# Reading an antibody interface on a GxxExxY protein

The target, a GxxExxY protein from Polaribacter (possibly one domain of it): MEKNSESNYQFGEITNKIIQAFYQVYNEIGFGFEKEVYINSLDLAFKNLNLNSEKNREIEILFNNEKVGVYNANLIVEEKILVQVFCVENFFENLEQKVYNELKLSKYNIALILNFGIKPEFKRKQI

The starting antibody Fv: VH: QVQLVESGGGVVQPGRSLRLSCAASGFTISKYFMHWVRQAPGKGLEWVAVISSEADFKSYIESVKGRFTISRDNSKNTLYLQMNSLRVEDTAVYYCALSEGFGMGGFTNWGQGTLVTVSS VL: DVVMTQSPLSLAVTLGQPASISCRSTQSFNPRVRPLFLNWFQQRPGQSPRRLIYKASNRASGVPDRFSGSESGTDFTLKISRVEAEDVGLYYCMQSMEVNYTFGQGTKVEIK

Co-folded model of the target and the binder:
């Protein structure tokens, strides 16, 4: 029997801190900068919240155990949460699907999508 | 008519549980963040919890963490608050309210509230 | 959490006279962004709260123009230019600058 939605909310304390940092950075800096500004600002905010993070980790895409490509994880938090940063006006369905596919091809089970647009928007994807 | 209606309040003993509901009509809650706000008798407003539009983010005030669970069913256009291990200090009128996401406006619609009384 | 401090906590006003309520945030944020998240609410006796002001100075739909909001530094102000009998009740500021929202303590407005 499947557990209710609360039993499937993995690493809620970590993801809440990530969202807190996202909101703090957005409130301090606003939108309109290049993605790198937000990645660096998030990394600093994570340190203030005692979260370990790695910026811009290259992740290999495999087919039949052979490398066929790579993508960059903008941040990996606590070696558990994949964080992808966008600076677009609106989320499109293809962007969410792209991050979900990236998550499926990684060792991680949770991705957070953080969009620094006119409004601060985020999505959680989970396997 | 746009309307939020809370229900599920009542009188319970400390340590017991209640589940509050907030039913929306005249609009759909699916794109809104939903919040619970409470007001103890004769006291001010206290924000309690938020849930994002797709339930992929939740946050609570410290005093209710581990005891209260916010949830939603967008297909039923309803917000919930499961309140476990109730304490006397949880006695309040509970309101639901909505916002368009983090910060930029919100709480344009409030329900009438439902009273929760925790006493022996 | 951000602390919002209201002053005064109680205010008795003669009908037709102005009233002013202040709200101060203790947390330092970029002042250009901070006003975007400041809201004012009115709660008449026996009623649910209703929104008066959002983004520090924008009146909500249906709110009379005798209500205005402003900001200066870390202080936010709600003004009623001419108090009417229907303005009796509680007034709250609220910040939505962080994940967890917080209200001021409330200000009771009465007619003397």
């Amino acid at each position: 029997m499947e557990k209710n939605s609360e039993s499937n909310y993995q690493f809620g304390e970590i993801t809440n801190k990530i969202i807190q940092a996202f909101y703090q950075v957005y409130n301090e800096i606003g939108f309109g900068f290049e993605k790198e500004v937000y990645i660096n600002s998030l990394d600093l905010a994570f340190k203030n919240l005692n979260l370990n993070s790695e910026k811009n980790r290259e992740i290999e895409i495999l087919f039949n155990n052979e490398k066929v490509g790579v993508y960059n994880a903008n941040l990996i938090v606590e070696e558990k949460i994949l964080v992808q940063v966008f600076c677009v006006e609106n989320f499109f369905e293809n962007l969410e699907q792209k991050v979900y596919n990236e998550l499926k091809l990684s060792k991680y089970n949770i991705a957070l999508i953080l969009n620094f647009g006119i409004k601060p928007e985020f999505k959680r994807k989970q396997i | 008519q746009v309307q939020l209606v809370e229900s599920g309040g009542g009188v319970v003993q400390p340590g017991r549980s209640l589940r509050l509901s907030c039913a929306a009509s005249g609009f759909t809650i699916s794109k809104y963040f939903m919040h619970w706000v409470r007001q103890a008798p004769g006291k001010g407003l206290e924000w309690v919890a938020v849930i994002s539009s797709e339930a992929d983010f939740k946050s609570y005030i410290e005093s209710v963490k581990g005891r209260f669970t916010i949830s939603r069913d967008n297909s039923k256009n309803t917000l919930y608050l499961q309140m476990n291990s109730l304490r006397v200090e949880d006695t309040a009128v509970y309101y639901c309210a909505l916002s368009e996401g983090f910060g930029m406006g919100g709480f344009t619609n409030w329900g009438q509230g439902t009273l929760v009384t925790v006493s022996s | 959490d951000v602390v919002m401090t209201q002053s005064p906590l109680s205010l008795a006003v003669t009908l037709g006279q102005p009233a002013s309520i202040s709200c101060r945030s203790t947390q330092s944020f970029n002042p250009r962004v901070r006003p975007l998240f400041l809201n004012w609410f009115q709660q008449r006796p026996g009623q649910s709260p209703r929104r008066l002001i959002y983004k520090a100075s924008n009146r909500a739909s249906g709110v009379p123009d005798r209500f205005s909001g402003s900001e200066s530094g870390t202080d936010f102000t709600l003004k009623i230019s001419r108090v009417e009998a229907e303005d009796v009740g509680l007034y709250y500021c609220m910040q939505s600058m962080e994940v967890n929202y917080t209200f001021g303590q409330g200000t009771k407005v009465e007619i003397k």

Numbering is sequential along each chain. H: and L: mark the antibody's heavy and light chains, and unprefixed residues belong to the target. All structures and effects here are a model's predictions, plausible but untested by experiment.

The site joins a helical face bearing Asn16, Ile19, Tyr23 and Asn27 to a stretch, mostly strand, from Lys119 to Arg124. Heavy-chain aromatics cover Ile19, Tyr23 and Phe122, salt bridges reach Glu6, Lys119 and Lys123, and the light chain meets Tyr23 and Asn27. Each mutant is made from and compared with the parent, the best design so far.

## CDR-H2 and the light-chain edge

In what direction, if any, would H:S52I move binding?

Result: Sharply downward, the model predicts. H:Ser52 in CDR-H2 only grazes Phe122, and the mutant cannot be placed reliably. A branched side chain may need more room than this spot offers.

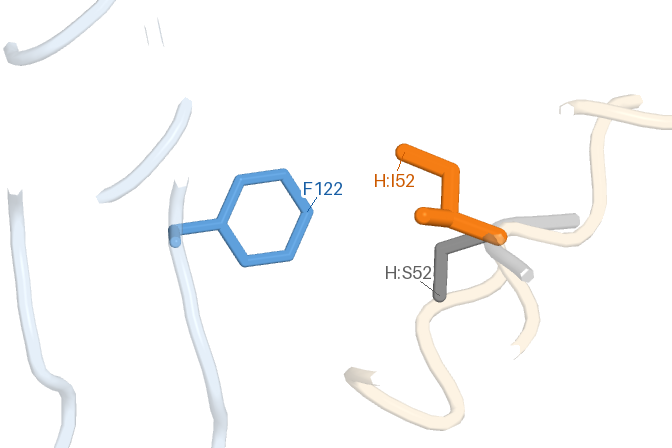
H:S52I near Phe122, overlaid on the parent's pose, with the old side chain gray, the new one orange and target residues blue. Dashes in these pictures mark polar contacts in a single prediction; a bond that most other predictions lack is treated as absent in the text.

How does L:N30Y alter the interaction?

Result: The predicted interaction is diminished. L:Asn30 in CDR-L1 lightly touches Glu28, whereas tyrosine leaves the pose uncertain. This polar edge may suit a compact amide better than a ring.

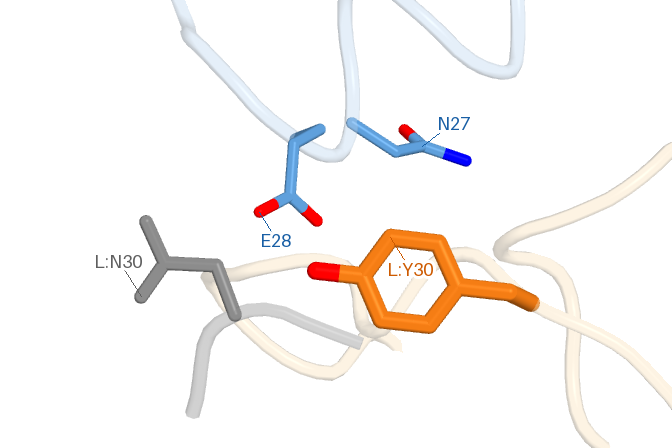
L:N30Y near Asn27 and Glu28, overlaid on the parent's pose.

Would the H:D56T mutant lose grip on the target?

Result: Yes, its grip is expected to loosen. H:Asp56 in CDR-H2 lies against Arg124 and hydrogen-bonds to its backbone, while threonine keeps only the side-by-side contact. The pose shifts, and H:Glu54 settles against Lys123, but H:Glu100 loses its salt bridge to Lys119. A carboxylate probably suits this basic stretch better.

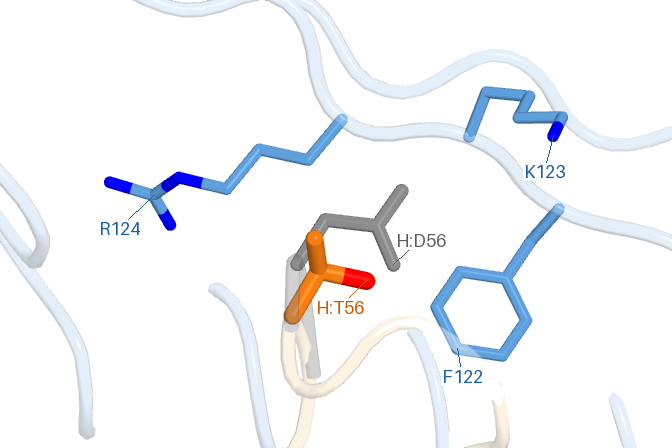
H:D56T with Phe122, Lys123 and Arg124.

Which way, if at all, would L:V99R move binding?

Result: Downward, by prediction. L:Val99 in CDR-L3 rests on Tyr23, and with arginine no dependable pose emerges. A long, charged side chain seems a poor replacement for this small nonpolar contact.

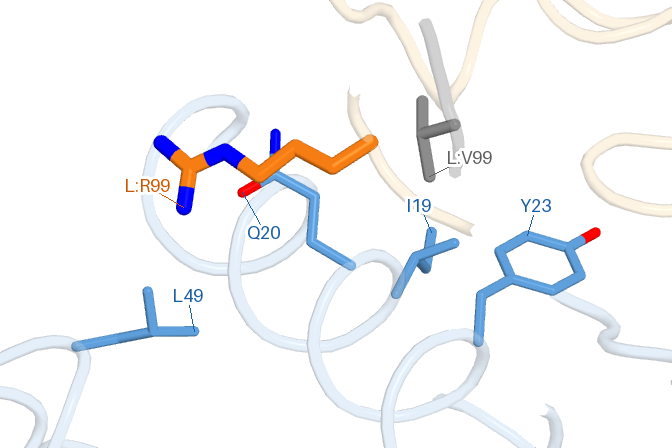
L:V99R with Ile19, Gln20, Tyr23 and Leu49.

What does H:S52I + L:L36Y do to the interaction?

Result: The modelled interaction is diminished. H:Ser52 sits at the edge of Phe122, while L:Leu36 in CDR-L1 has no lasting target contact. The mutant's placement is uncertain, as with H:S52I alone, so the tyrosine's role stays unclear.

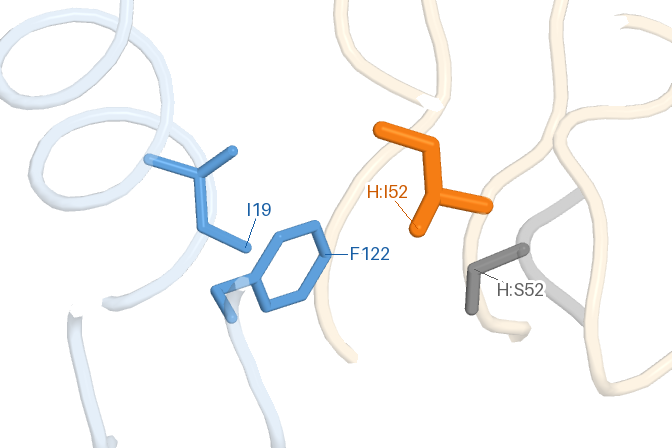
H:S52I with Ile19 and Phe122.

## Aromatic contacts across the site

Would H:F102D cost the antibody its grip?

Result: Yes, a looser grip is predicted. H:Phe102 in CDR-H3 lies against Tyr23, and aspartate yields no trustworthy pose. It likely gives up ring packing while putting a charge on a largely nonpolar surface.

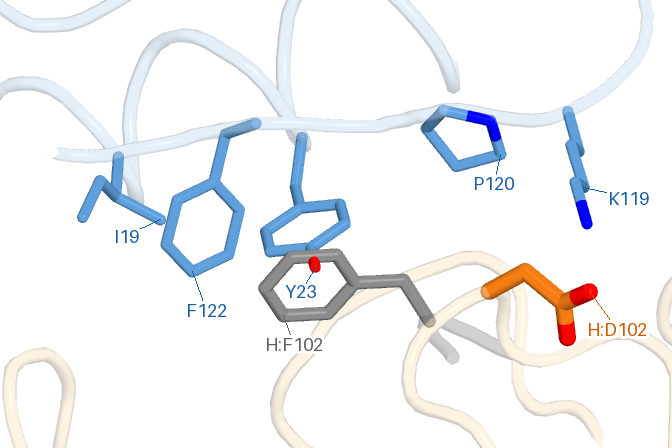
H:F102D with Ile19, Tyr23, Lys119, Pro120 and Phe122.

In what direction, if any, would H:F57L move binding?

Result: Downward, in the model. H:Phe57 in CDR-H2 spans Asn16, Ile19 and Phe122, and the leucine mutant has no clear placement. Leucine is also hydrophobic, so the ring's breadth and flatness probably matter.

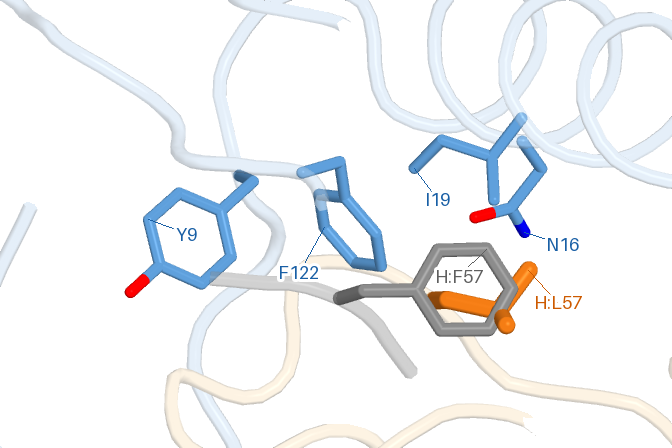
H:F57L with Tyr9, Asn16, Ile19 and Phe122.

How does H:E54R + L:F37I alter the interaction?

Result: It is predicted to diminish. In the parent, H:Glu54 in CDR-H2 forms a salt bridge with Lys123, and L:Phe37 in CDR-L1 leans on Asn27. The mutant's pose is unresolved. Charge repulsion and the missing ring are both plausible causes, and this pair cannot separate them.

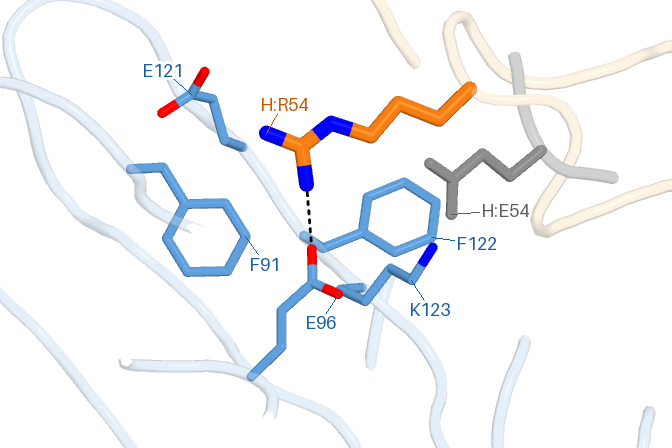
H:E54R with Phe91, Glu96, Glu121, Phe122 and Lys123.

## CDR-H3 and its neighbours

Would the H:G101S mutant lose grip?

Result: No, its predicted grip tightens greatly, and it becomes the parent. H:Gly101 in CDR-H3 makes no consistent contact, and serine merely brushes Pro120. The larger change is next door, where H:Phe102 gains contacts with Phe22 and Pro120 and a backbone hydrogen bond to Tyr23. Serine is less flexible than glycine and may steady the loop in a useful shape.

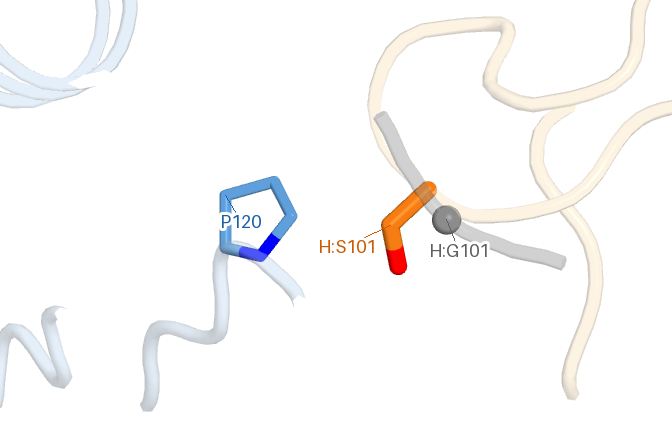
H:G101S with Pro120.

Which way, if at all, would H:F102Y move binding?

Result: Downward, the model suggests. H:Phe102 now nestles among Ile19, Phe22, Tyr23, Pro120 and Phe122, whereas tyrosine keeps only its packing against Tyr23. The pose shifts, parting H:Met104 from Pro120, and L:Phe29 and L:Asn30 from Asn27. The added hydroxyl may fit poorly in this particular pocket.

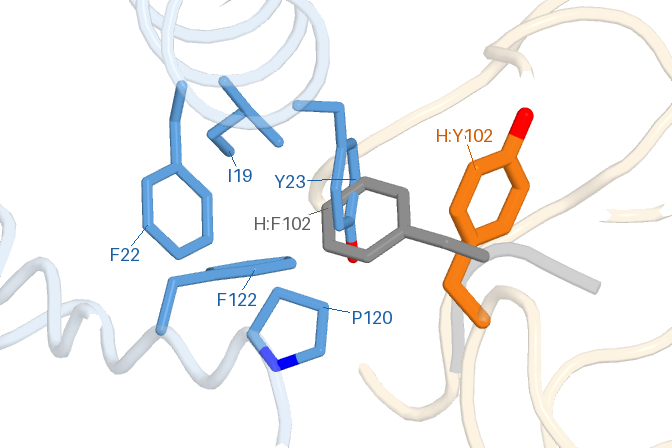
H:F102Y with Ile19, Phe22, Tyr23, Pro120 and Phe122.

What does L:E98S do to the interaction?

Result: The computed interaction is diminished. L:Glu98 in CDR-L3 skims Tyr23, while serine skims Asn27. As the pose shifts, H:Phe102 loses Ile19, Phe22 and its hydrogen bond to Tyr23. A marginal contact residue may thus influence how the other chain sits.

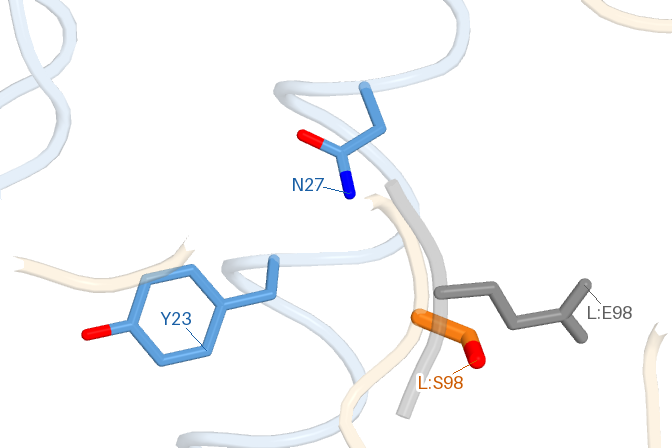
L:E98S with Tyr23 and Asn27.

Would the H:F33P mutant lose grip?

Result: Yes, its grip is expected to loosen greatly. H:Phe33 in CDR-H1 presses against Phe122, and proline makes no lasting contact. In the shifted pose, H:Asp56 and H:Phe57 gain contact with Phe122, but H:Phe102 leaves Ile19 and Phe22, and H:Glu54 loses a backbone hydrogen bond to Tyr9. Both the lost ring and proline's constrained backbone may contribute.

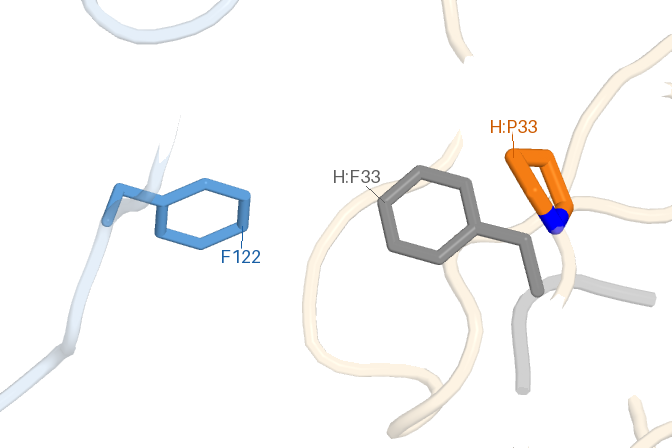
H:F33P with Phe122.

In what direction, if any, would H:S52I + H:F102Y move binding?

Result: Steeply downward, by prediction. The pair alters a light touch on Phe122 and the ring in the pocket beside it, and no reliable pose remains. Each substitution is also unfavorable alone.

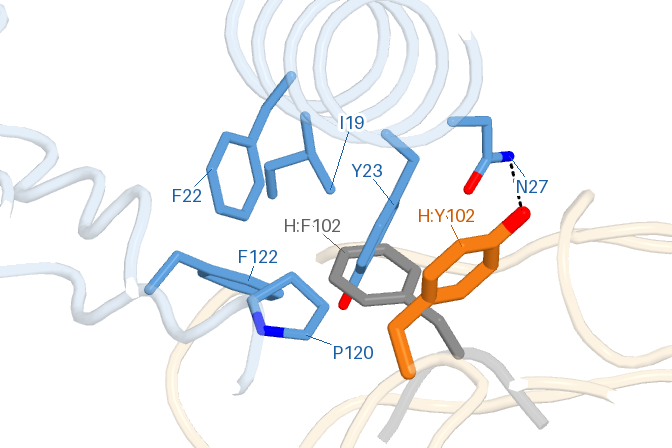
H:F102Y with Ile19, Phe22, Tyr23, Asn27, Pro120 and Phe122.

How does H:S52I + L:E98S alter the interaction?

Result: The predicted interaction is greatly diminished. The original side chains only graze Phe122 and Tyr23, yet the mutant cannot be placed with confidence. Crowding at H:52 again offers a possible explanation.

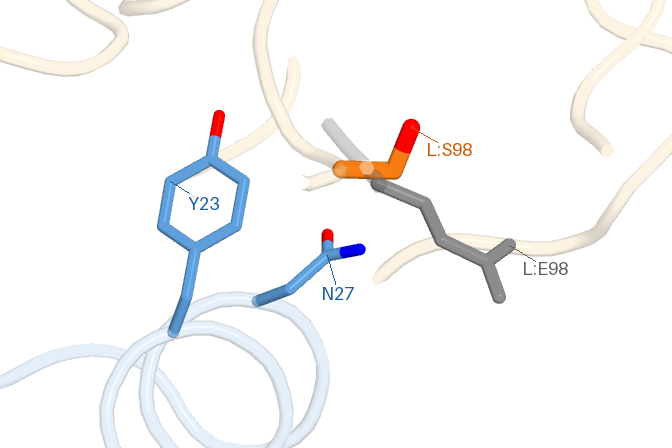
L:E98S with Tyr23 and Asn27.

Would the H:F102Y + L:E98S mutant lose grip?

Result: No, its grip is predicted to tighten, and it becomes the parent, retaining H:G101S. The pose shifts, with H:Tyr102 leaving phenylalanine's pocket to lie against Lys119 and Glu121, and L:Ser98 brushing Asn27 in place of Tyr23. H:Phe57 gains Tyr23 and Phe122, and H:Met104 trades Lys119 for Tyr23. L:Asn30 loses its backbone bond to Asn27, and L:Val33 leaves Tyr26.

Each substitution alone is unfavorable, so the gain belongs to the pair. Together they may allow an arrangement in which tyrosine has polar neighbours while other side chains cover Tyr23.

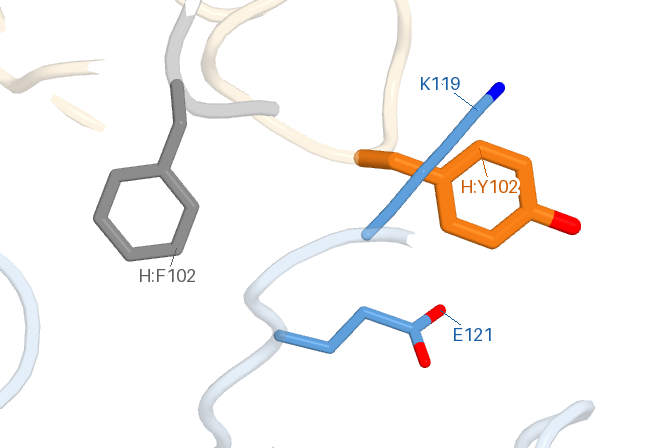
H:F102Y with Lys119 and Glu121, the earlier antibody overlaid on the new pose.

## CDR-H2 and CDR-H1

Which way, if at all, would H:D56S + H:K58I move binding?

Result: Far downward, in the model. H:Asp56 lies against Tyr9 and Arg124, and H:Lys58 makes a backbone hydrogen bond to Asn16. The mutant has no dependable pose. Removing both charges and adding a branched side chain may unsettle CDR-H2, though neither substitution can be singled out.

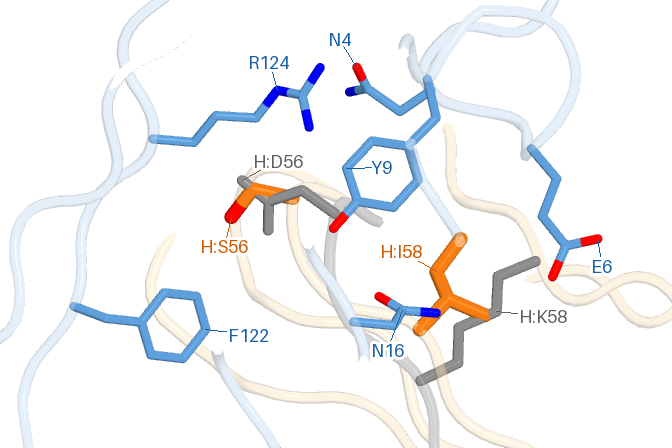
H:D56S + H:K58I with Asn4, Glu6, Tyr9, Asn16, Phe122 and Arg124.

What does H:Y32D do to the interaction?

Result: The modelled interaction is diminished. Neither side chain at this CDR-H1 position holds a target contact, so the effect is presumably indirect. H:Phe57 and H:Met104 lose Tyr23, and H:Tyr102 exchanges Lys119 for Tyr23, while L:Met97 gains a backbone hydrogen bond to Asn27. H:Tyr32 may help support the surrounding loops.

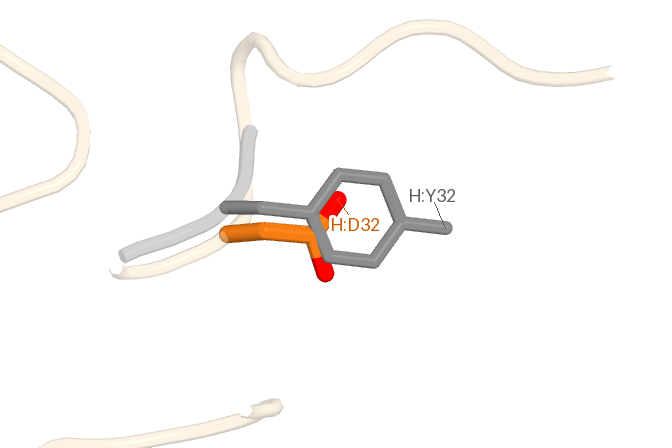
H:Y32D, with no target residue close enough to draw.

## What the target wants

The best design carries H:G101S + H:F102Y + L:E98S. It is predicted to bind far better than the start, with a confidently modelled interface.

Its sequence: VH: QVQLVESGGGVVQPGRSLRLSCAASGFTISKYFMHWVRQAPGKGLEWVAVISSEADFKSYIESVKGRFTISRDNSKNTLYLQMNSLRVEDTAVYYCALSESYGMGGFTNWGQGTLVTVSS VL: DVVMTQSPLSLAVTLGQPASISCRSTQSFNPRVRPLFLNWFQQRPGQSPRRLIYKASNRASGVPDRFSGSESGTDFTLKISRVEAEDVGLYYCMQSMSVNYTFGQGTKVEIK

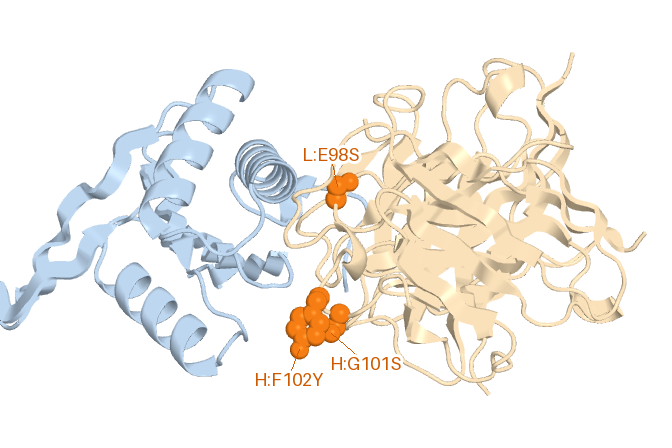
The final complex, with the target pale blue, the antibody pale orange and side chains that differ from the start as orange spheres.

The predictions favor nonpolar cover for Ile19, Tyr23 and Phe122. H:Phe33 meets Phe122, the broad ring of H:Phe57 reaches all three, and H:Met104 and compact L:Val99 flank Tyr23. In CDR-H3 they favor serine over glycine at H:101 and an aromatic at H:102: phenylalanine alongside L:Glu98, or, better, tyrosine alongside L:Ser98.

Around this centre, the favored design keeps polar residues. H:Asp56 lies by Tyr9 and Arg124, and H:Glu54, H:Lys58 and L:Asn30 make hydrogen bonds involving backbone atoms with Tyr9, Asn16 and Ile29, respectively. L:Arg32 rests against the target's Phe33.

The predictions disfavor isoleucine at H:52, tyrosine at L:30, threonine at H:56, and new charges at H:102 or L:99. They also argue against giving up the rings at H:33, H:57 or even H:32, which has no steady contact with the target.